Nanobody substitutions against a GYD domain-containing protein

The target is a GYD domain-containing protein from Burkholderiaceae.

Target sequence: MPEFILMTRLSPEALRSPVNAEAHEERALERIARACPGVEWKHSYAMLGQYDFLDIFSAPDLQTAMRVSALMRTLGRAHSEVWPAIPRKDFHTIIAAMS

Starting nanobody, numbered sequentially along the chain: QWQLVESGGGLVQAGGSLRLSCTASGFISEFKIIGWYRQTAGNEREWVAFIINDDLLLYADSVKGRFTISRDNAKNTVYLQMNSLKPEDTAVYYCAAQLGYRSPITHWGQGTPVTVSS

Structure prediction before any mutation:
């Protein structure tokens, strides 16, 4: 299955109330489990930069990955972006096919 | 450390039925997600059926109407009743469980093989 990177940024209000931010995230994740049963979470990191969290997940298609982001942006009450990703080693195969 | 043990796999003729069981070493009520995956040789595991947050039952389209997932908290066991089996259902069936909705750690059983002959 294709993999995706989910980048999440909390609002200043959410950072001042981590318990409420966690509750909203839990609600979004529960809905993702119900609406997107093919999603598998691979890795999760907290970051020190423009975004607060990086999660890596697999999903069957782009539409499912977009639904994950939409649920995080609505029920999770956080800004999020989804980036399609492939292993760096597989990029060589793409470049070779362009020759 | 959680242990999940599957049983009930075997050889069955097409159109037949099997009941798989998964017994946990801890309380299954602690899992947010518990259910079944299957895997054929050379392919990725695919989800089959889940119980989410006590009562919500989900089924893959390929098994909907033929398979039924249930649980018995008193026996600490999750069941997969498989009816109207097809040769395409031949796979190793794995019990799987997660303590959270985004747990990168899924607890897996060792698998129970199911073979459906034509």
């Amino acid at each position: 299955m294709p993999e995706f990177i989910l980048m999440t940024r909390l609002s200043p209000e959410a950072l001042r109330s981590p318990v409420n931010a966690e509750a909203h995230e839990e609600r979004a994740l529960e809905r993702i489990a119900r609406a997107c049963p093919g999603v598998e979470w691979k890795h999760s990191y907290a970051m020190l930069g423009q975004y607060d969290f990086l999660d890596i997940f697999s999903a069957p298609d782009l539409q499912t990955a977009m639904r994950v982001s939409a649920l995080m942006r609505t029920l999770g009450r956080a800004h999020s972006e989804v980036w399609p990703a492939i292993p760096r080693k597989d990029f060589h195969t793409i470049i070779a096919a362009m020759s | 450390q959680w242990q999940l043990v599957e049983s009930g796999g075997g050889l069955v003729q097409a159109g037949g039925s099997l009941r798989l069981s998964c017994t946990a070493s801890g309380f299954i009520s602690e899992f947010k997600i518990i259910g079944w995956y299957r895997q054929t040789a050379g392919n990725e595991r695919e989800w089959v059926a889940f119980i989410i947050n006590d009562d919500l039952l989900l089924y893959a389209d390929s098994v909907k109407g033929r398979f039924t997932i249930s649980r018995d908290n008193a026996k600490n066991t999750v069941y997969l009743q498989m009816n109207s089996l097809k040769p395409e259902d031949t796979a190793v069936y794995y019990c799987a469980a997660q303590l959270g909705y985004r747990s990168p750690i899924t607890h897996w059983g060792q698998g129970t093989p199911v073979t459906v002959s034509s």

All structures and outcomes here are computed predictions, and none is a measurement.

1. L56G improves the modelled interface, and this mutant becomes the template, the best design so far and the basis for the next substitution. In the binder's CDR2 loop, Leu56 lies against Arg34 on a target helix. Glycine gives up most of that contact, while the neighbouring binder Asp55 gains a salt bridge to the same arginine. Removing the side chain may let the loop settle differently around Arg34.

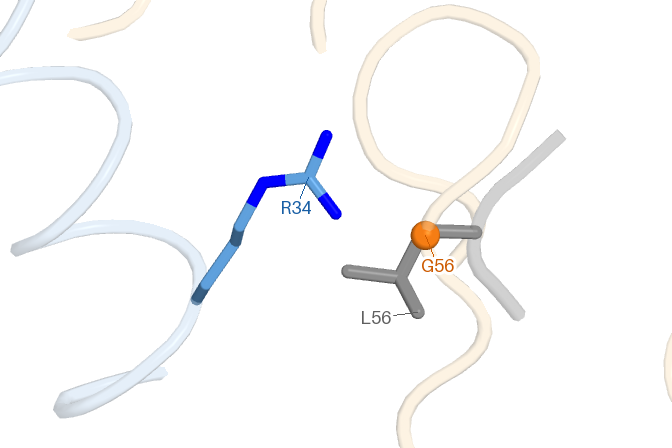
L56G beside target Arg34, with the old side chain in gray, the new residue in orange and the target in blue. Throughout, dashed lines are the polar contacts of just the one model drawn; a bond that most other predictions lack is treated as absent in the text.

2. I52W is predicted to weaken binding, so the template keeps Ile52. Both isoleucine and tryptophan at this CDR2 position contact target Ala33 and Arg34, but with tryptophan, binder Asp55 and Leu58 lose their hold on Arg34. Binder Asp54 also approaches the like-charged target Glu30. The large ring probably displaces its neighbours, at a cost that a new salt bridge from binder Lys32 to target Glu26 does not repay.

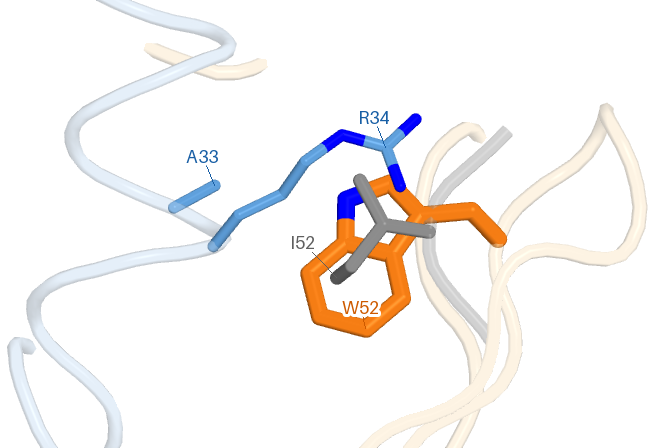
I52W with target Ala33 and Arg34.

3. F50I/D55N leaves the modelled interface about the same, and neither CDR2 substitution is kept. Binder position 50 only grazes target Pro37 with either side chain. Asn55, being neutral, loses the salt bridge to target Arg34 and retains only a faint contact. That bridge therefore seems dispensable, unless Ile50 compensates in a way the contacts do not show.

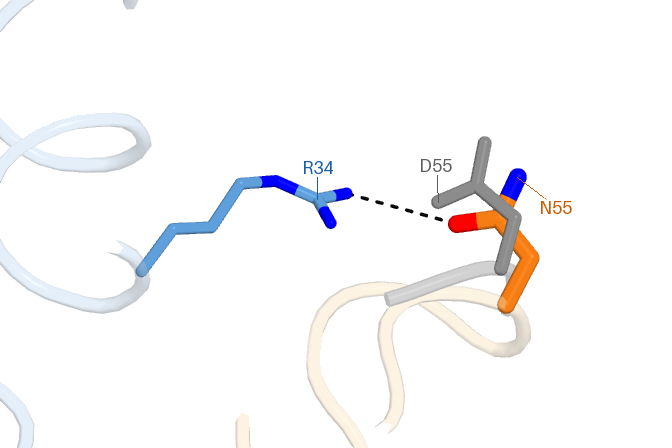
D55N with target Arg34.

4. With R102L/P104L, predicted binding is essentially unchanged, and the template stays. In CDR3, Arg102 forms salt bridges with target Glu25 and Asp55 and rests against target Leu29 and Trp41. Leucine preserves the latter two contacts but has no charge. Meanwhile, Leu104 covers target Trp41, Lys42, His43 and Ser44, a strand that proline hardly reaches. A gain at 104 may offset a loss at 102, though the pair cannot separate the two effects.

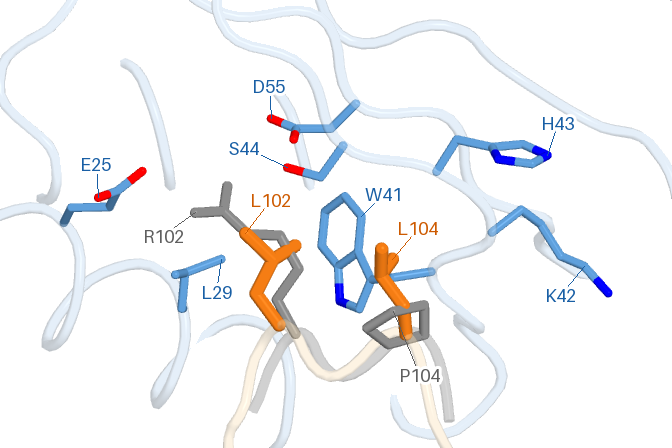
R102L/P104L with target Glu25, Leu29, Trp41 through Ser44, and Asp55.

5. The modelled interface deteriorates with Y101N, which is dropped. Tyr101 in CDR3 lies across target Glu26, Leu29 and Glu30, and its backbone forms a hydrogen bond to target Trp41. With asparagine the binder shifts: Asn101 contacts target Glu22, Glu25 and Glu26 and bonds to the Glu22 backbone. Binder Arg102 loses its bridge to target Glu25 and its packing against Leu29 and Trp41. The broad aromatic ring apparently helps hold the loop in place.

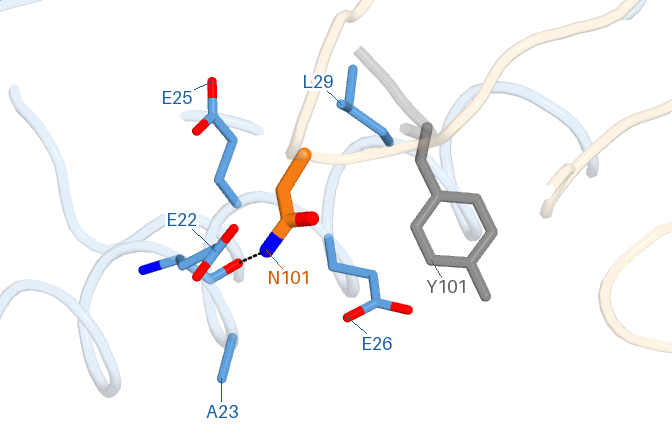
Y101N with target Glu22, Glu25, Glu26 and Leu29, the old binder superimposed on the new pose.

6. D55Y/R102W is predicted to weaken binding greatly and is discarded. It removes charges from two loops: binder Asp55, which pairs with target Arg34, and binder Arg102, which pairs with target Glu25 and the target's own Asp55. The mutant cannot be placed reliably on the target, so its contacts are unknown and neither substitution can be blamed alone.

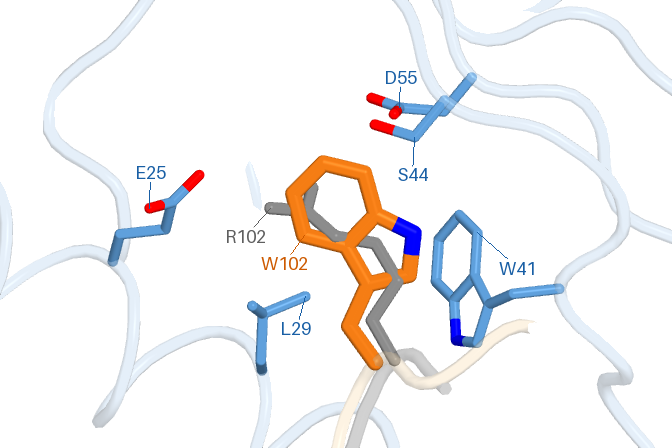
R102W with target Glu25, Leu29, Trp41, Ser44 and Asp55.

7. P104V is predicted to strengthen binding and joins the template. Where the CDR3 proline only brushes target Trp41 and Lys42, valine sits against both and reaches His43. Binder Arg102 loses some packing against target Asp55 but keeps both salt bridges. A branched hydrophobic side chain plausibly fits this strand better than the constrained proline ring, in line with the wider contact made by leucine in mutant 4.

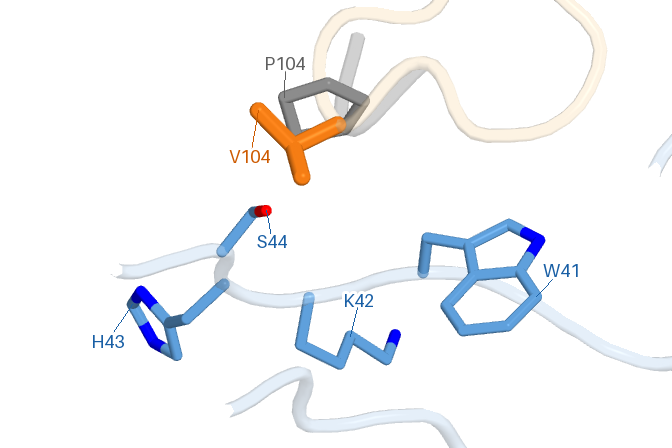
P104V with target Trp41, Lys42, His43 and Ser44.

8. Under Y101R/S103M the modelled interface deteriorates sharply, and the template is retained. No dependable bound arrangement emerges. Binder Ser103 has only a marginal contact with target Trp41 to lose, whereas Tyr101 covers target Glu26, Leu29 and Glu30. Given mutant 5, the missing tyrosine is the likelier cause, although methionine may contribute.

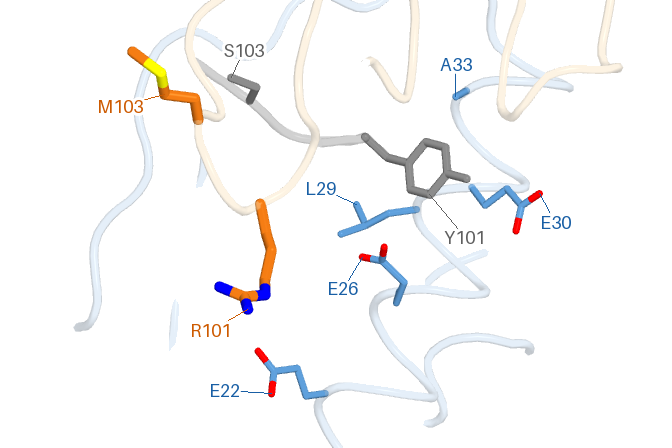
Y101R/S103M overlaid on the template's pose, with target Glu22, Glu26, Leu29, Glu30 and Ala33.

9. I52T/N53S is predicted to weaken binding substantially and is not carried forward. Binder Ile52 leans on target Arg34, and Asn53 forms a hydrogen bond to target Glu30. Threonine scarcely reaches the arginine, and serine has no stable contact. Nearby charges change partners: binder Asp54 replaces Asp55 in bridging to target Arg34 but comes close to the negative Glu30, and binder Lys32 pairs with target Glu26. These bridges seem a poor replacement for a close fit against the helix.

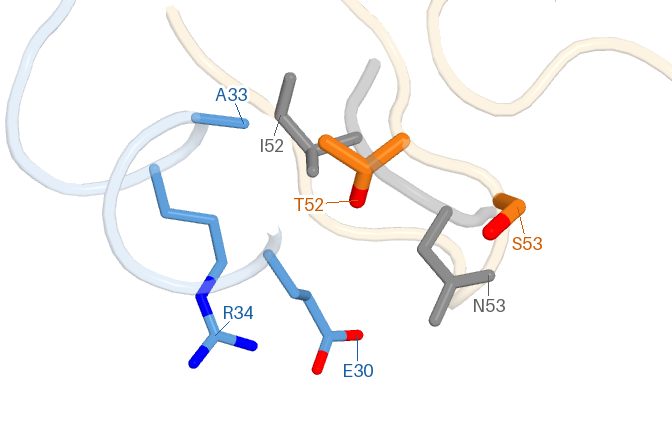
I52T/N53S with target Glu30, Ala33 and Arg34.

10. The modelled interface improves with Q98K, giving a new template. Gln98 in CDR3 has no consistent contact with the target, while the longer, positive lysine forms a salt bridge with Glu40 on a target strand. Binder framework residue Tyr37 now hydrogen bonds to that glutamate and packs against it, and binder Phe50 closes onto target Pro37. One well-placed charge pair appears to draw a wider patch together.

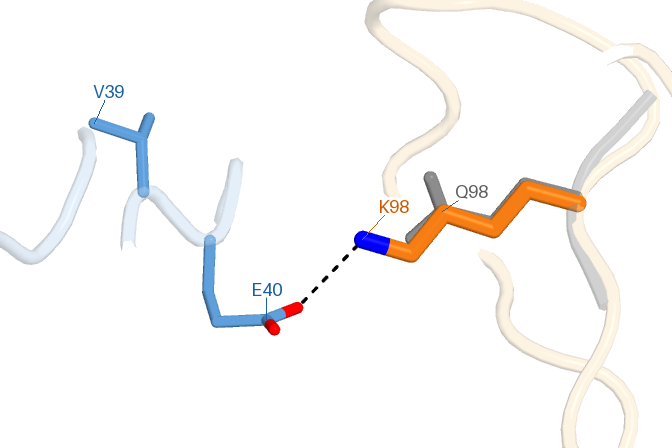
Q98K with target Val39 and Glu40.

11. R102T/T106S makes the modelled interface deteriorate severely, so both CDR3 substitutions are set aside. The binder's position on the target becomes uncertain. Threonine at 102 has neither the reach nor the charge to bridge to target Glu25 and Asp55. Binder Thr106 only skims target Glu40, which makes Arg102 the more obvious loss, but the pair does not isolate it.

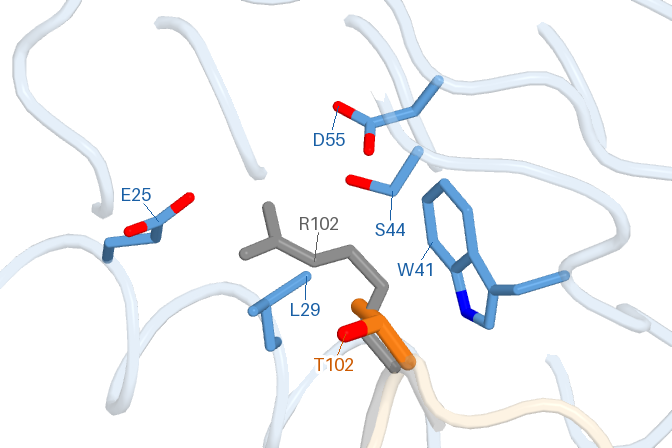
R102T with target Glu25, Leu29, Trp41, Ser44 and Asp55.

12. T106I is predicted to weaken binding, and Thr106 stays. The threonine's own contact with target Glu40 is minimal, and isoleucine makes no lasting contact at all. The larger change is indirect: binder Lys98 loses its salt bridge to Glu40, and binder Tyr37 loses its hydrogen bond and packing there. A bigger, nonpolar neighbour probably disturbs this polar cluster.

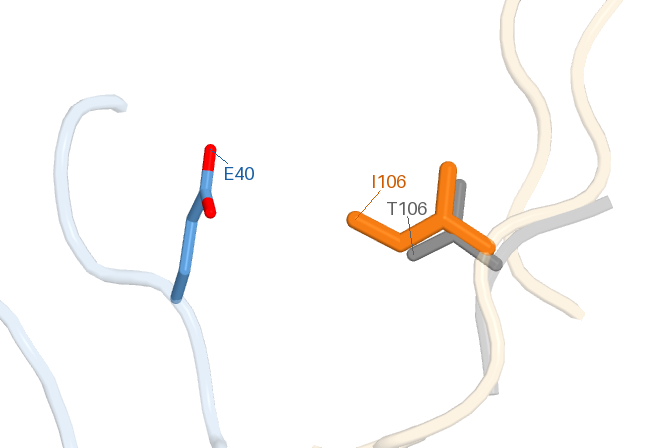
T106I with target Glu40.

13. With T106Y the modelled interface deteriorates drastically, and the template again keeps threonine. A large ring replaces a small side chain at the edge of target Glu40, and no trustworthy pose results. Contacts cannot show the cause, but together with the isoleucine mutant this suggests that binder position 106 has little room for added bulk.

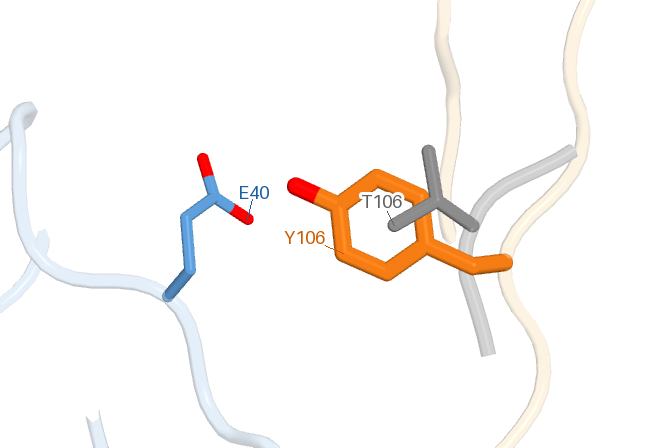
T106Y overlaid on the template's pose, with target Glu40.

14. G56F is predicted to weaken binding markedly and is rejected. Phenylalanine packs against target Arg34, which glycine hardly meets, and binder Ile52 and Arg102 gain packing against target Ala33 and Asp55, respectively. In exchange, binder Asp55 loses its bridge to Arg34, and binder Tyr37 and Phe50 lose their packing against target Glu40 and Pro37. With its present neighbours the ring may unsettle the adjoining patch, though these trades do not readily explain so large a drop.

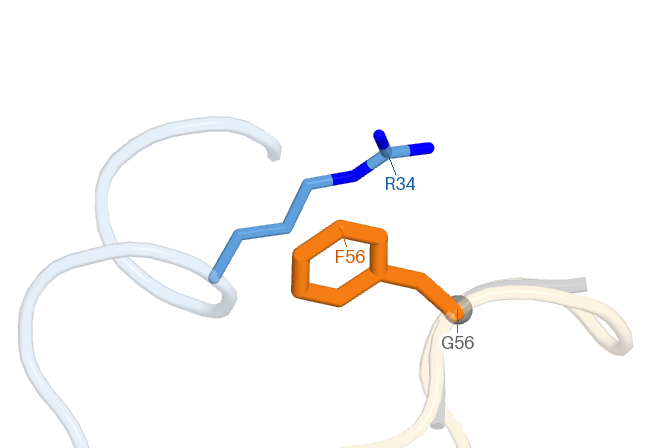
G56F with target Arg34.

15. R102N causes the modelled interface to deteriorate steeply, so Arg102 remains. The mutant has no reliable placement, and this time position 102 alone is responsible. Short, polar asparagine cannot form salt bridges with target Glu25 and Asp55, and offers little nonpolar surface to target Leu29 and Trp41. It presumably fails at both of arginine's jobs, whereas leucine in mutant 4 still does the packing.

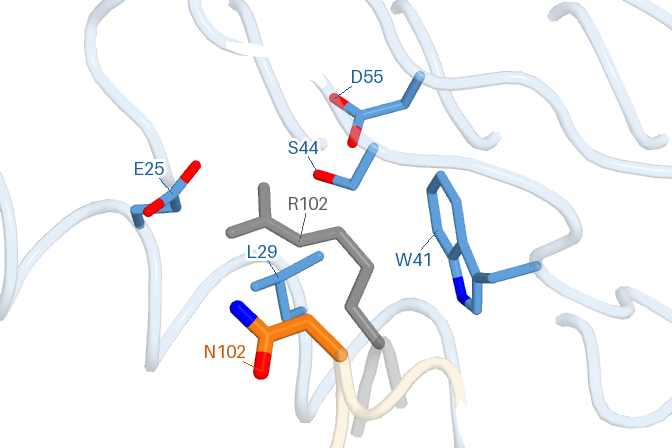
R102N overlaid on the template's pose, with target Glu25, Leu29, Trp41, Ser44 and Asp55.

16. D55Q/R102H is predicted to weaken binding by a wide margin and is not adopted. Again the bound arrangement is unresolved. Glutamine removes the binder charge facing target Arg34, while histidine, shorter than arginine and mostly neutral, is a poor partner for target Glu25 and Asp55. Since mutant 3 tolerates a neutral residue at binder position 55, suspicion falls mainly on His102.

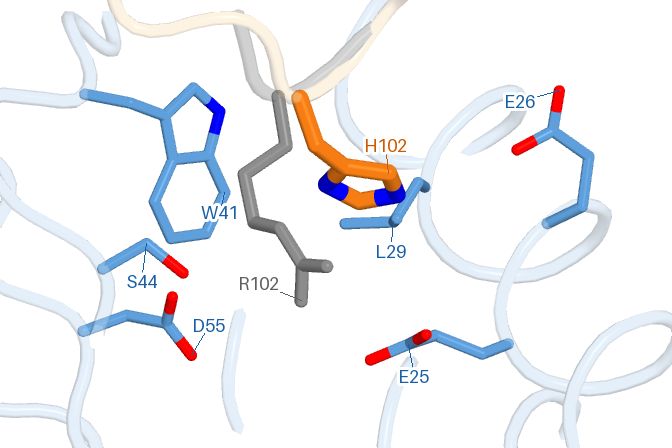
R102H overlaid on the template's pose, with target Glu25, Glu26, Leu29, Trp41, Ser44 and Asp55.

17. G56Y/L58V improves the modelled interface, and both CDR2 substitutions enter the template. Tyr56 lies against target Arg34, and Val58 keeps leucine's contacts with target Arg34 and Pro37. Binder Asp55 loses its salt bridge, but binder Trp47, Ile52 and Asn53 gain packing against target Gly38, Ala33 and Glu30, respectively. Compare mutant 14, which also puts a ring at 56. The smaller valine may make room for it, or the tyrosine hydroxyl may matter; neither substitution is tested alone.

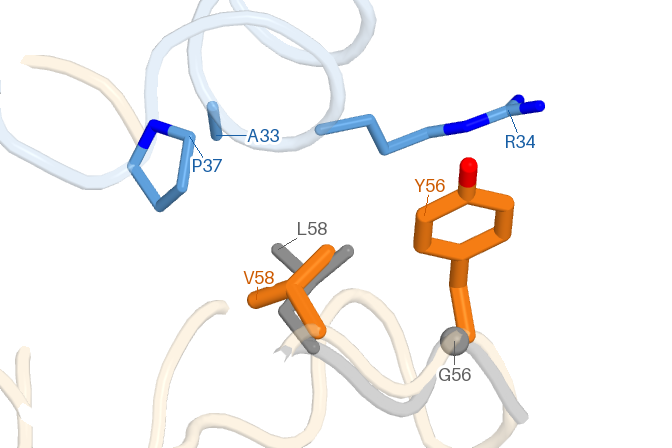
G56Y/L58V with target Ala33, Arg34 and Pro37.

18. Y101K is predicted to weaken binding severely, leaving the template as it is. Lysine might seem suited to target Glu26 and Glu30, yet the mutant finds no credible pose. Tyr101 packs against those glutamates and target Leu29, and a flexible charged chain probably cannot replace its flat surface. The asparagine and arginine mutants support the same reading: shape seems to matter more here than opposite charge.

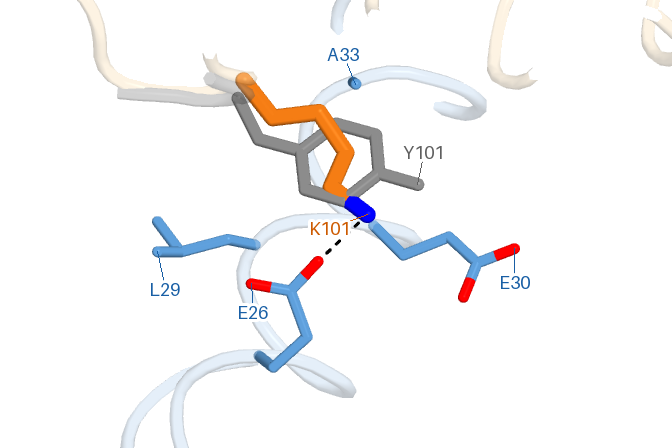
Y101K overlaid on the template's pose, with target Glu26, Leu29, Glu30 and Ala33.

The best design overall is mutant 17, which carries L56Y/L58V/Q98K/P104V relative to the start. Its modelled interface is far better than the starting one and is predicted with confidence.

Final sequence: QWQLVESGGGLVQAGGSLRLSCTASGFISEFKIIGWYRQTAGNEREWVAFIINDDYLVYADSVKGRFTISRDNAKNTVYLQMNSLKPEDTAVYYCAAKLGYRSVITHWGQGTPVTVSS

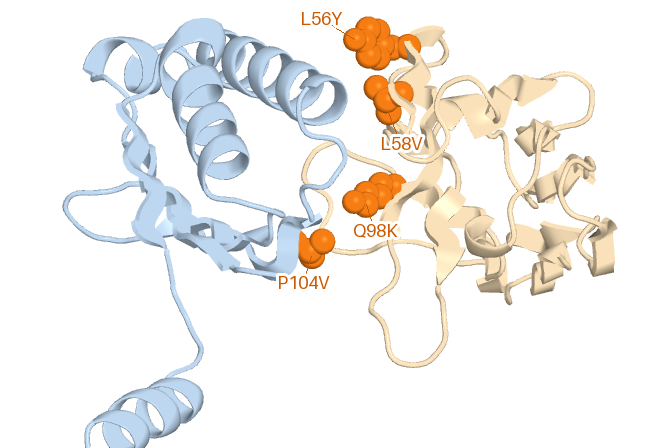
The final complex, with the target in pale blue, the binder in pale orange and the side chains that differ from the start as orange spheres.

Against this target, the predictions favor a CDR3 that combines packing with precisely placed charges. Binder Tyr101 supplies a ring across target Glu26, Leu29 and Glu30. Binder Arg102 supplies both a positive charge for target Glu25 and Asp55 and a long side chain for Leu29 and Trp41. A compact hydrophobic residue such as valine at 104 covers the target strand from Trp41 to His43. Binder Lys98 and Tyr37 share target Glu40, with a small threonine beside it at 106.

In CDR2, the predictions favor a close fit around target Arg34: aliphatic Ile52, Asn53 bonding to target Glu30, and Tyr56 together with Val58. The salt bridge from binder Asp55 appears optional. Binder Trp47 and Phe50 cover target Pro37, and binder Glu44 bonds to the backbone of target Met1, though the framework positions are never varied.

The changes to avoid in the binder, by these predictions, are trading Tyr101 for an amide or a positive charge, putting a short polar residue at 102, enlarging 52 or 106, shrinking 52 and 53 together, and placing phenylalanine at 56 while Leu58 remains.